Binder mutations against the bacterial acetolactate synthase small subunit

Target, acetolactate synthase small subunit: MQTTYTISVFTENSIGMMNRITIIFTRRHLNIDSITASESEVKGVFRYTIVLKTSKEKVEKVIGQLEKLIDVLKAFAHEEFEIVHQEIALYKIQTGTLANGDIEKVIREHHARILTVDSKFMVIEKTGHAEETQLLFEKLKPFGVLEFARSGRVAVTKPMKQLSTYLEELEESNKK

Starting design, a 64-residue minibinder: SEPERRARIEALEFLIEIAERFGLKPETPVSAFLRYEDEDGEEQTVIVIVAAKDLQAQLDEARS

Modelled complex:
Amino acid sequence: MQTTYTISVFTENSIGMMNRITIIFTRRHLNIDSITASESEVKGVFRYTIVLKTSKEKVEKVIGQLEKLIDVLKAFAHEEFEIVHQEIALYKIQTGTLANGDIEKVIREHHARILTVDSKFMVIEKTGHAEETQLLFEKLKPFGVLEFARSGRVAVTKPMKQLSTYLEELEESNKK
Amino acid sequence: SEPERRARIEALEFLIEIAERFGLKPETPVSAFLRYEDEDGEEQTVIVIVAAKDLQAQLDEARS
Repeated sequence: MQTTYTISVFTENSIGMMNRITIIFTRRHLNIDSITASESEVKGVFRYTIVLKTSKEKVEKVIGQLEKLIDVLKAFAHEEFEIVHQEIALYKIQTGTLANGDIEKVIREHHARILTVDSKFMVIEKTGHAEETQLLFEKLKPFGVLEFARSGRVAVTKPMKQLSTYLEELEESNKK
Repeated sequence: SEPERRARIEALEFLIEIAERFGLKPETPVSAFLRYEDEDGEEQTVIVIVAAKDLQAQLDEARS
């Protein structure tokens, strides 16, 4: 059964480590949906967020192999329900031959925002799930899309002990 | 600014290495959020958001 997994890999920043990481994925013929690279909350530690669809068996083997690499500090795999996630999409739109009122309605309906306007183009930003950003791209095509770029996934984990989080929220609510 | 331009070039080169090593499909989203110091010594973040197919063109533009 194929499931969307979000793999977080924490490493010291090393090009040689990247080659070893990629071998683990390519040997299992895994198709990568997106990659986001950023510095983590710990100085000197990079985070790679890799999104893919695979089986539980395959992802568990990938995590086990990643954790055996000397420069990989930690690796996690999470299903969709274990995380809060978004991506950022940017849409460069030609300043137009179409009625600008219609584009403003599309932007508002999709909860997007205008980042910049120039005499030749405007840039629209949308934060959401990949399906939402793709849908807005399709709706913007009639206005002349010059560029469409997506960040890949940014994700954080939900609390692991849901009951304890719920109890804390009830306690705070009763004080109000 | 020149520190921002250099940081952008470095980020794009880094993402090209990622795209090549992972064998990413042309439409695969890649991004990098990397820290750099500006002219005043203050920490800033360069943000690169791009499809794998567009990395080289963006690098060429940043270098020009």

The site combines a helical face of the target (M18, T22, F25, T26), a strand running from D33 to E39, and a patch around A149, R150 and S151. The binder's first strand pairs with that target strand through backbone hydrogen bonds, its first helix lies against the helical face, and its second strand reaches the patch. All structures and binding outcomes here are predictions, with no experimental measurements behind them.

Each mutant is compared with the parent sequence, meaning the best design so far, and a mutation is carried forward only where stated.

1. A51->R puts a long, charged side chain on the binder's second strand, where alanine makes no lasting contact with the target. Following this mutation, the complex is predicted to be far less stable. The mutant cannot be placed reliably on the target, so contacts do not explain the loss.

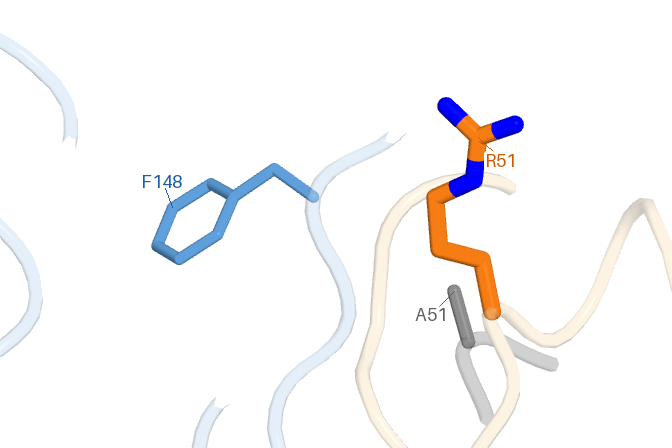
A51->R near target F148, with the old side chain in gray, the new one in orange and target residues in blue. These views use one predicted model apiece and draw its polar contacts as dashes; the text counts only contacts that most of the models share.

2. I49->F enlarges a second-strand residue that rests against target A149, R150 and S151. Computationally, this binder compares very unfavorably with the parent sequence. No dependable binding arrangement emerges, perhaps because a rigid aromatic ring fits poorly in the space that isoleucine fills.

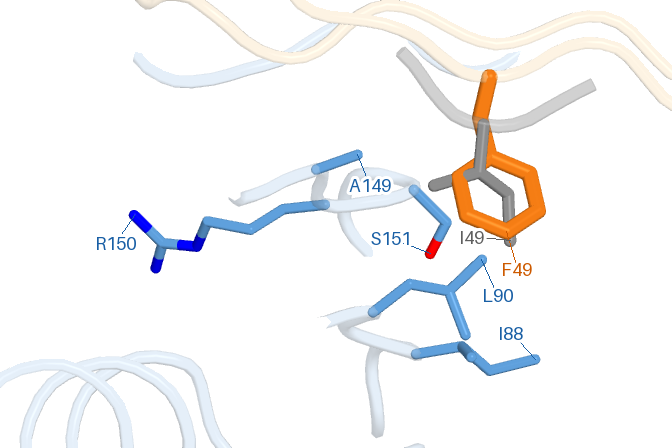
I49->F with target I88, L90, A149, R150 and S151.

3. R35->E reverses the charge of a first-strand residue that forms a salt bridge with target E39. In predicted binding, the advantage goes to the parent sequence by a wide margin. The mutant's placement is uncertain, but the likely cause is that an attraction to E39 becomes a repulsion between carboxylates.

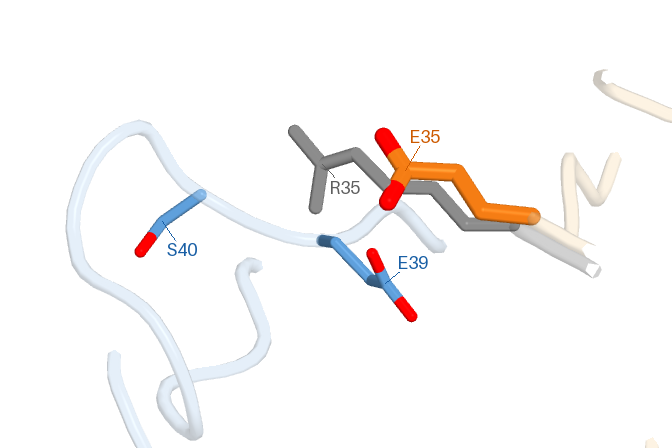
R35->E, with the mutant laid onto the parent's pose, beside target E39 and S40.

4. P29->Y replaces a first-strand proline that touches target S34 and R150 and shares a backbone hydrogen bond with target I35. If the binder acquires this tyrosine, the complex is expected to be much less stable. No convincing bound structure results. Proline restricts the backbone and may hold the strand ready for pairing, which a bulkier, more flexible residue would do less well.

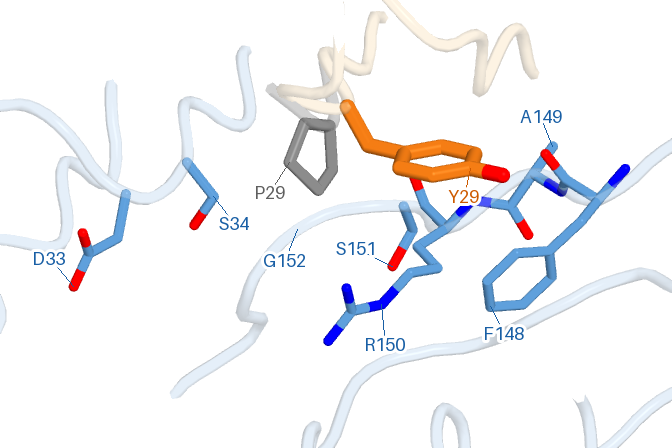
P29->Y, with the mutant laid onto the parent's pose, among target residues including D33, S34, R150 and S151.

5. R21->G removes a side chain on the binder's first helix that lies against target M18 and N19. Predicted binding rises sharply, and this mutant becomes the parent sequence. G21 only grazes target T22 and T26, and binder F33 loses its contact with target S38. Glycine usually destabilizes a helix, so the gain suggests that arginine crowds this spot and that relieving the crowding is worth the cost.

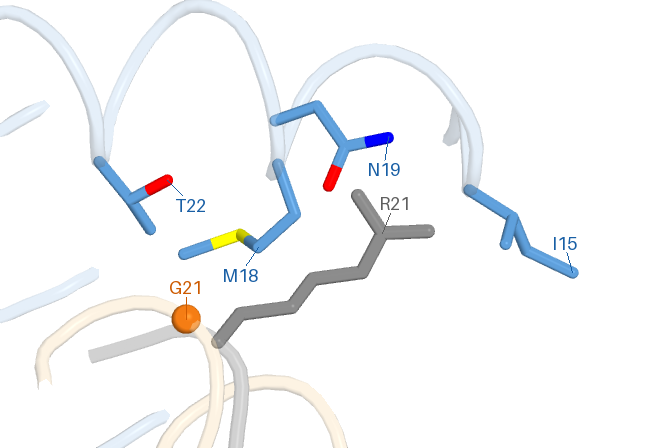
R21->G with target I15, M18, N19 and T22.

6. A51->R is now made in the parent carrying G21, where the alanine still has no persistent target partner. Following the mutation, the modelled complex is less stable. R51 finds no steady partner either. Arginine is thus disfavored in both backgrounds, possibly through an effect on the binder's own fold, since the interface contacts offer no explanation.

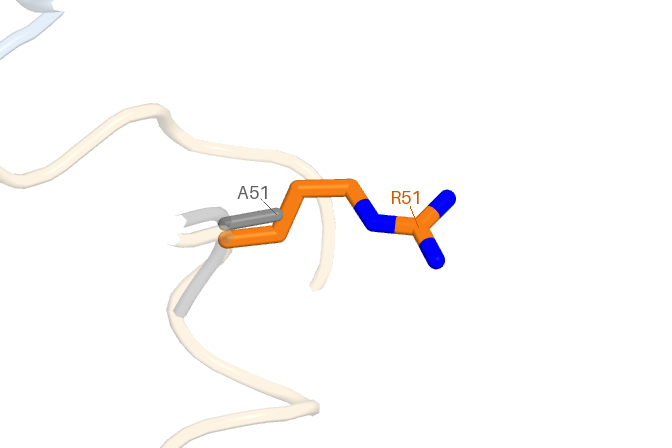
A51->R, with no target residue near enough to be drawn.

7. F22->D puts a small acid in place of a first-helix ring nestled among target M18, T22, F25, I32, I35 and I50. Computationally, the mutant binds far less favorably than the parent sequence. D22 merely brushes target T26, and binder I18 loses target I35, although binder E17 gains a hydrogen bond to the backbone of target G16. This largely nonpolar pocket probably needs filling, and aspartate is both too short and costly to bury.

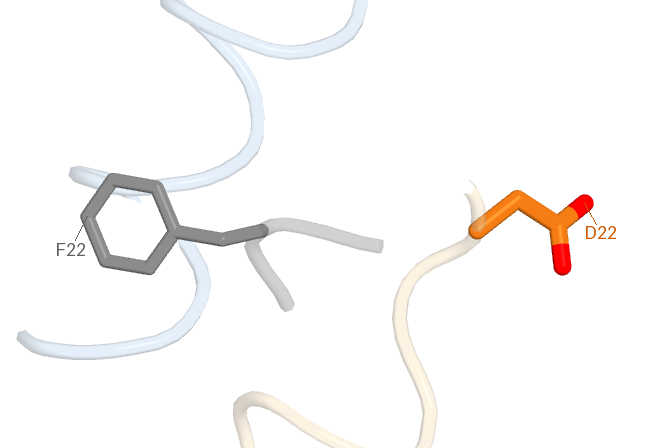
F22->D, with the parent binder laid onto the mutant's pose and no target residue near enough to be drawn.

8. P29->I places a branched aliphatic residue where proline meets target S34 and R150 and pairs with the backbone of I35. The predicted comparison strongly favors the parent sequence. As with tyrosine, the binder has no well-defined position on the target. Isoleucine generally suits strands, so the inference is that this position depends on proline's compact ring or its backbone constraint.

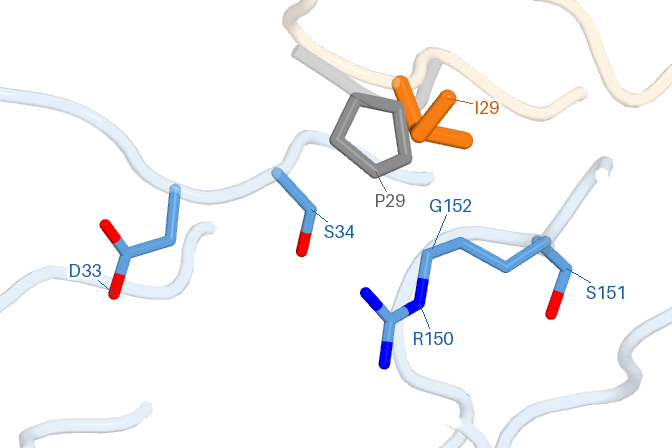
P29->I with target D33, S34, R150, S151 and G152.

9. G23->Q adds a side chain in the loop after the binder's first helix, where glycine has no regular contact with the target. With this glutamine, the complex is expected to be more stable, and the mutant becomes the parent sequence. Q23 rests on target T26 and binder K25 gains a hydrogen bond to target N31, while binder F22 loses touch with target M18. The benefit plausibly comes from drawing more of the loop into the interface.

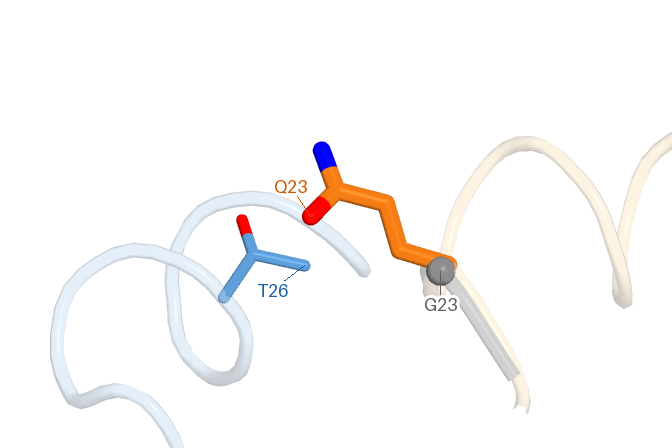
G23->Q with target T26.

10. G21->A adds a methyl group where the binder's glycine lightly touches target T22 and T26. Computed binding falls steeply relative to the parent sequence. A21 presses against T22, binder F14 gains target I15, and binder F22 regains target M18, so the added contacts do not account for the result. Given that glycine also outperforms arginine, the helices may approach best with no side chain at this position.

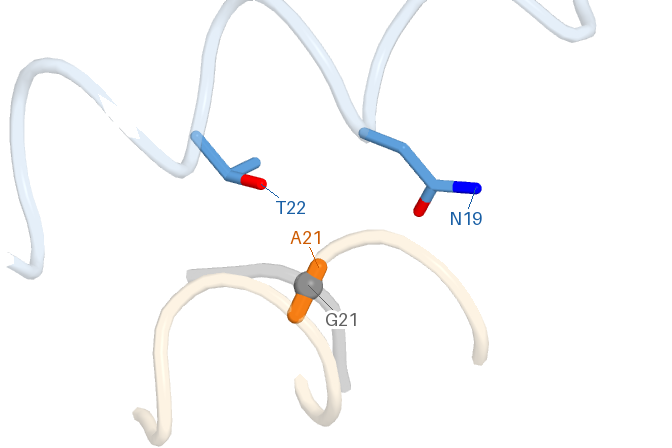
G21->A with target N19 and T22.

11. F33->H makes a first-strand ring smaller and more polar. The phenylalanine lies over target T36 and S38 and forms a backbone hydrogen bond with A37. Following the mutation, the predicted complex is much less stable. H33 keeps the backbone bond and the S38 contact but loses T36, while binder F22 regains target M18. Histidine probably covers this surface less well and pays a price for shielding its ring nitrogens from water.

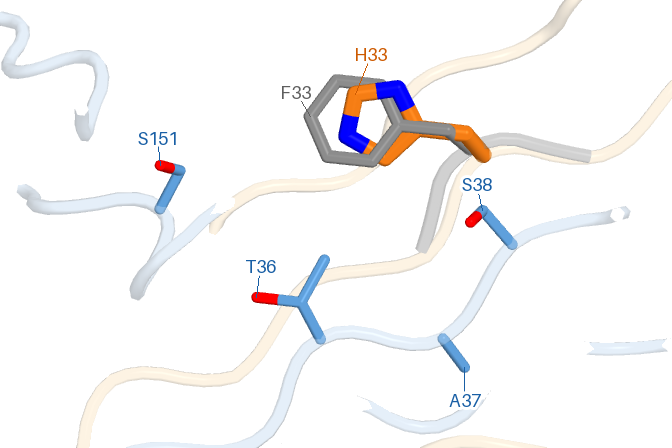
F33->H with target T36, A37, S38 and S151.

12. I49->L moves the branch point of a binder side chain that, in this parent, touches target I88, A149, R150 and S151. Computationally, the leucine mutant binds far more weakly than the parent sequence. L49 retains R150 and S151 but trades I88 and A149 for L90. Elsewhere, binder F14 picks up target S14 and I15, and binder F22 picks up target M18. Since leucine matches isoleucine in size, shape appears to matter here, perhaps along with isoleucine's greater preference for strands.

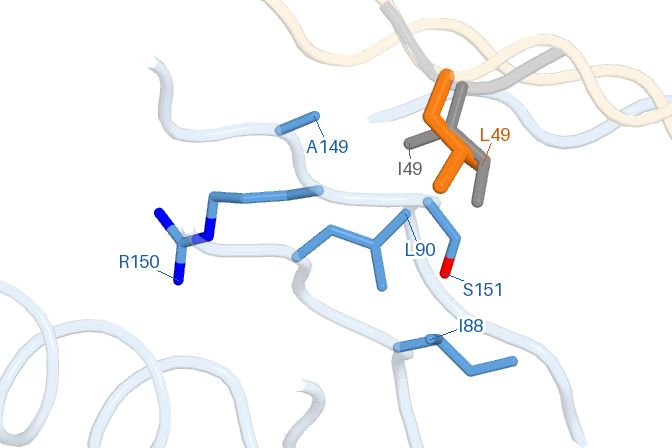
I49->L with target I88, L90, A149, R150 and S151.

13. F14->L exchanges a first-helix ring, which now leans on target Y48, for a smaller aliphatic side chain. The predicted advantage goes to the mutant, which becomes the parent sequence. L14 makes only glancing contact with target A37 and Y48, while binder E17 comes to rest on target M18. The reduced bulk may let the helix settle more comfortably against the target.

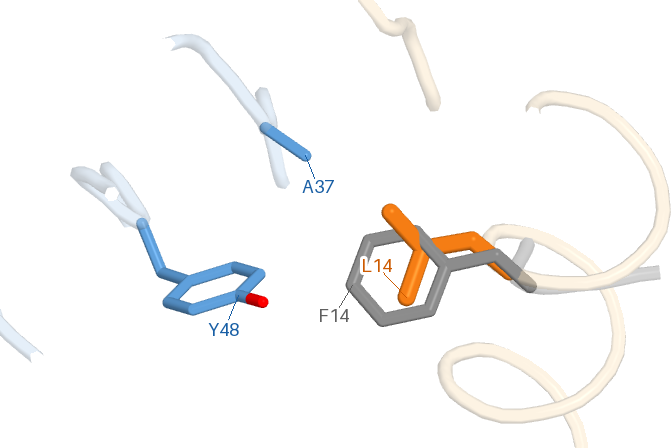
F14->L with target A37 and Y48.

14. L24->R introduces a charge in the binder's loop, where leucine sits against target I32 and I35. If the binder takes on this arginine, the complex is expected to be far less stable. R24 holds no consistent contact with the target. Those isoleucine side chains offer nothing to pair with a charge, so arginine probably turns toward water and leaves them uncovered.

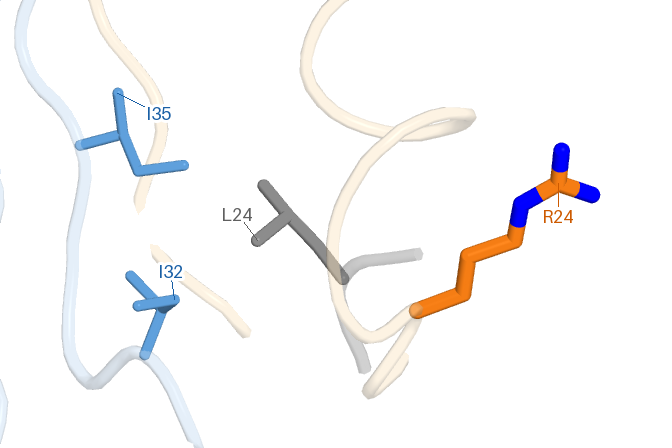
L24->R with target I32 and I35.

15. I49->A shortens the binder side chain that spans target I88, A149, R150 and S151. Predicted binding drops far below that of the parent sequence. A49 reaches only S151, binder F33 exchanges target I88 for V154, and binder L34 loses target S38. Alanine seems to underfill the patch, and together with phenylalanine and leucine it points to a need for both the volume and the shape of isoleucine.

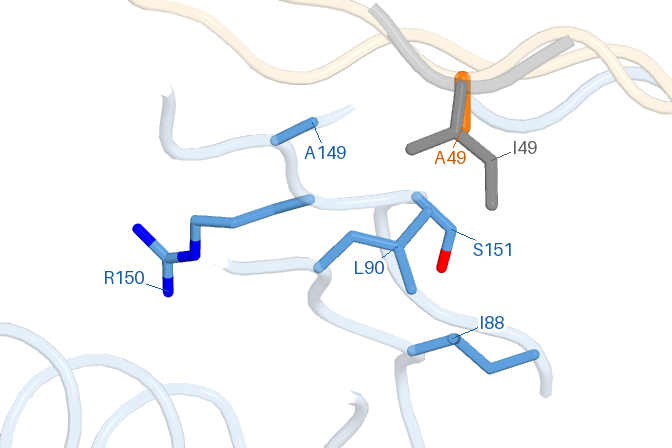
I49->A with target I88, L90, A149, R150 and S151.

16. F33->A removes the ring from a binder residue that now contacts target T36 and I88 and makes backbone hydrogen bonds with A37 and E39. Following the mutation, the modelled complex is less stable. A33 keeps only the backbone bond to A37, and binder L34 loses target S38. As with histidine, the loss suggests that nonpolar coverage of T36 reinforces the strand pairing.

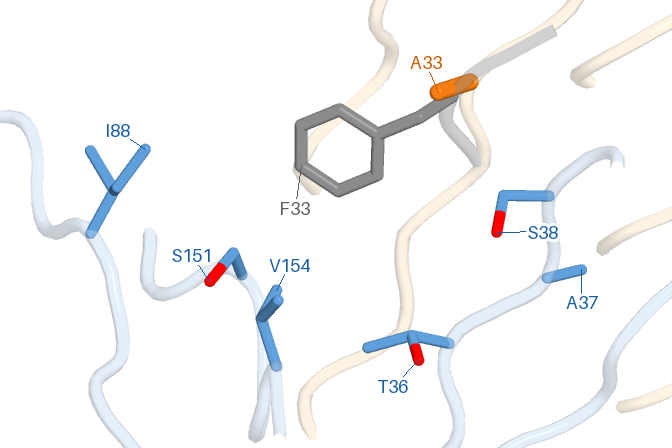
F33->A with target T36, A37, S38, I88, S151 and V154.

The best design overall carries F14->L + R21->G + G23->Q. It is predicted to bind far better than the starting design, and its interface is modelled with confidence.

Final sequence: SEPERRARIEALELLIEIAEGFQLKPETPVSAFLRYEDEDGEEQTVIVIVAAKDLQAQLDEARS

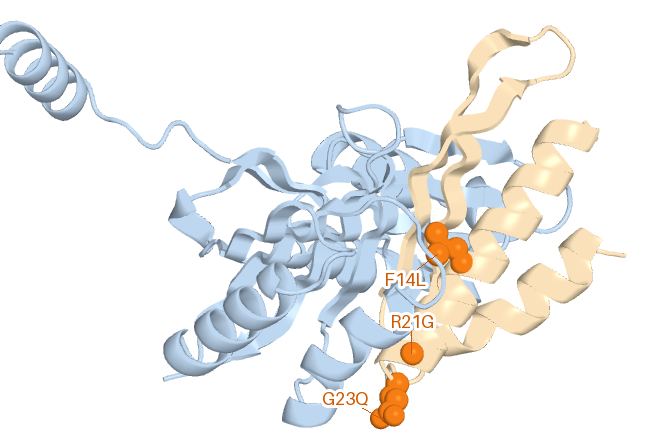
The whole final complex, with the target in pale blue, the binder in pale orange and the side chains that differ from the start as orange spheres.

The predictions favor a binder that pairs a strand with the backbone of target I35, A37 and E39 and supports that pairing with well-matched side chains. On the binder, that means proline at 29, phenylalanine at 33 over target T36 and I88, and a positive charge at 35 opposite target E39. Binder S31, which hydrogen-bonds to target T36 and S151, and binder L34, which contacts target S38 and F46, also belong to this interface, though neither is varied here. On the second strand, position 49 favors isoleucine over larger, smaller and differently branched alternatives.

Along the binder's helix and loop, the predictions favor nonpolar F22 and L24 against the target surface formed by F25, I32, I35 and I50, with binder I18 alongside. They prefer glycine at 21, whose backbone hydrogen-bonds to target T22 in the final model, leucine over phenylalanine at 14, and glutamine over glycine at 23 to reach target T26. They argue against charges at 22 or 24, an acid at 35, arginine at 51, histidine or alanine at 33, bulky replacements for P29, and even a methyl group at 21.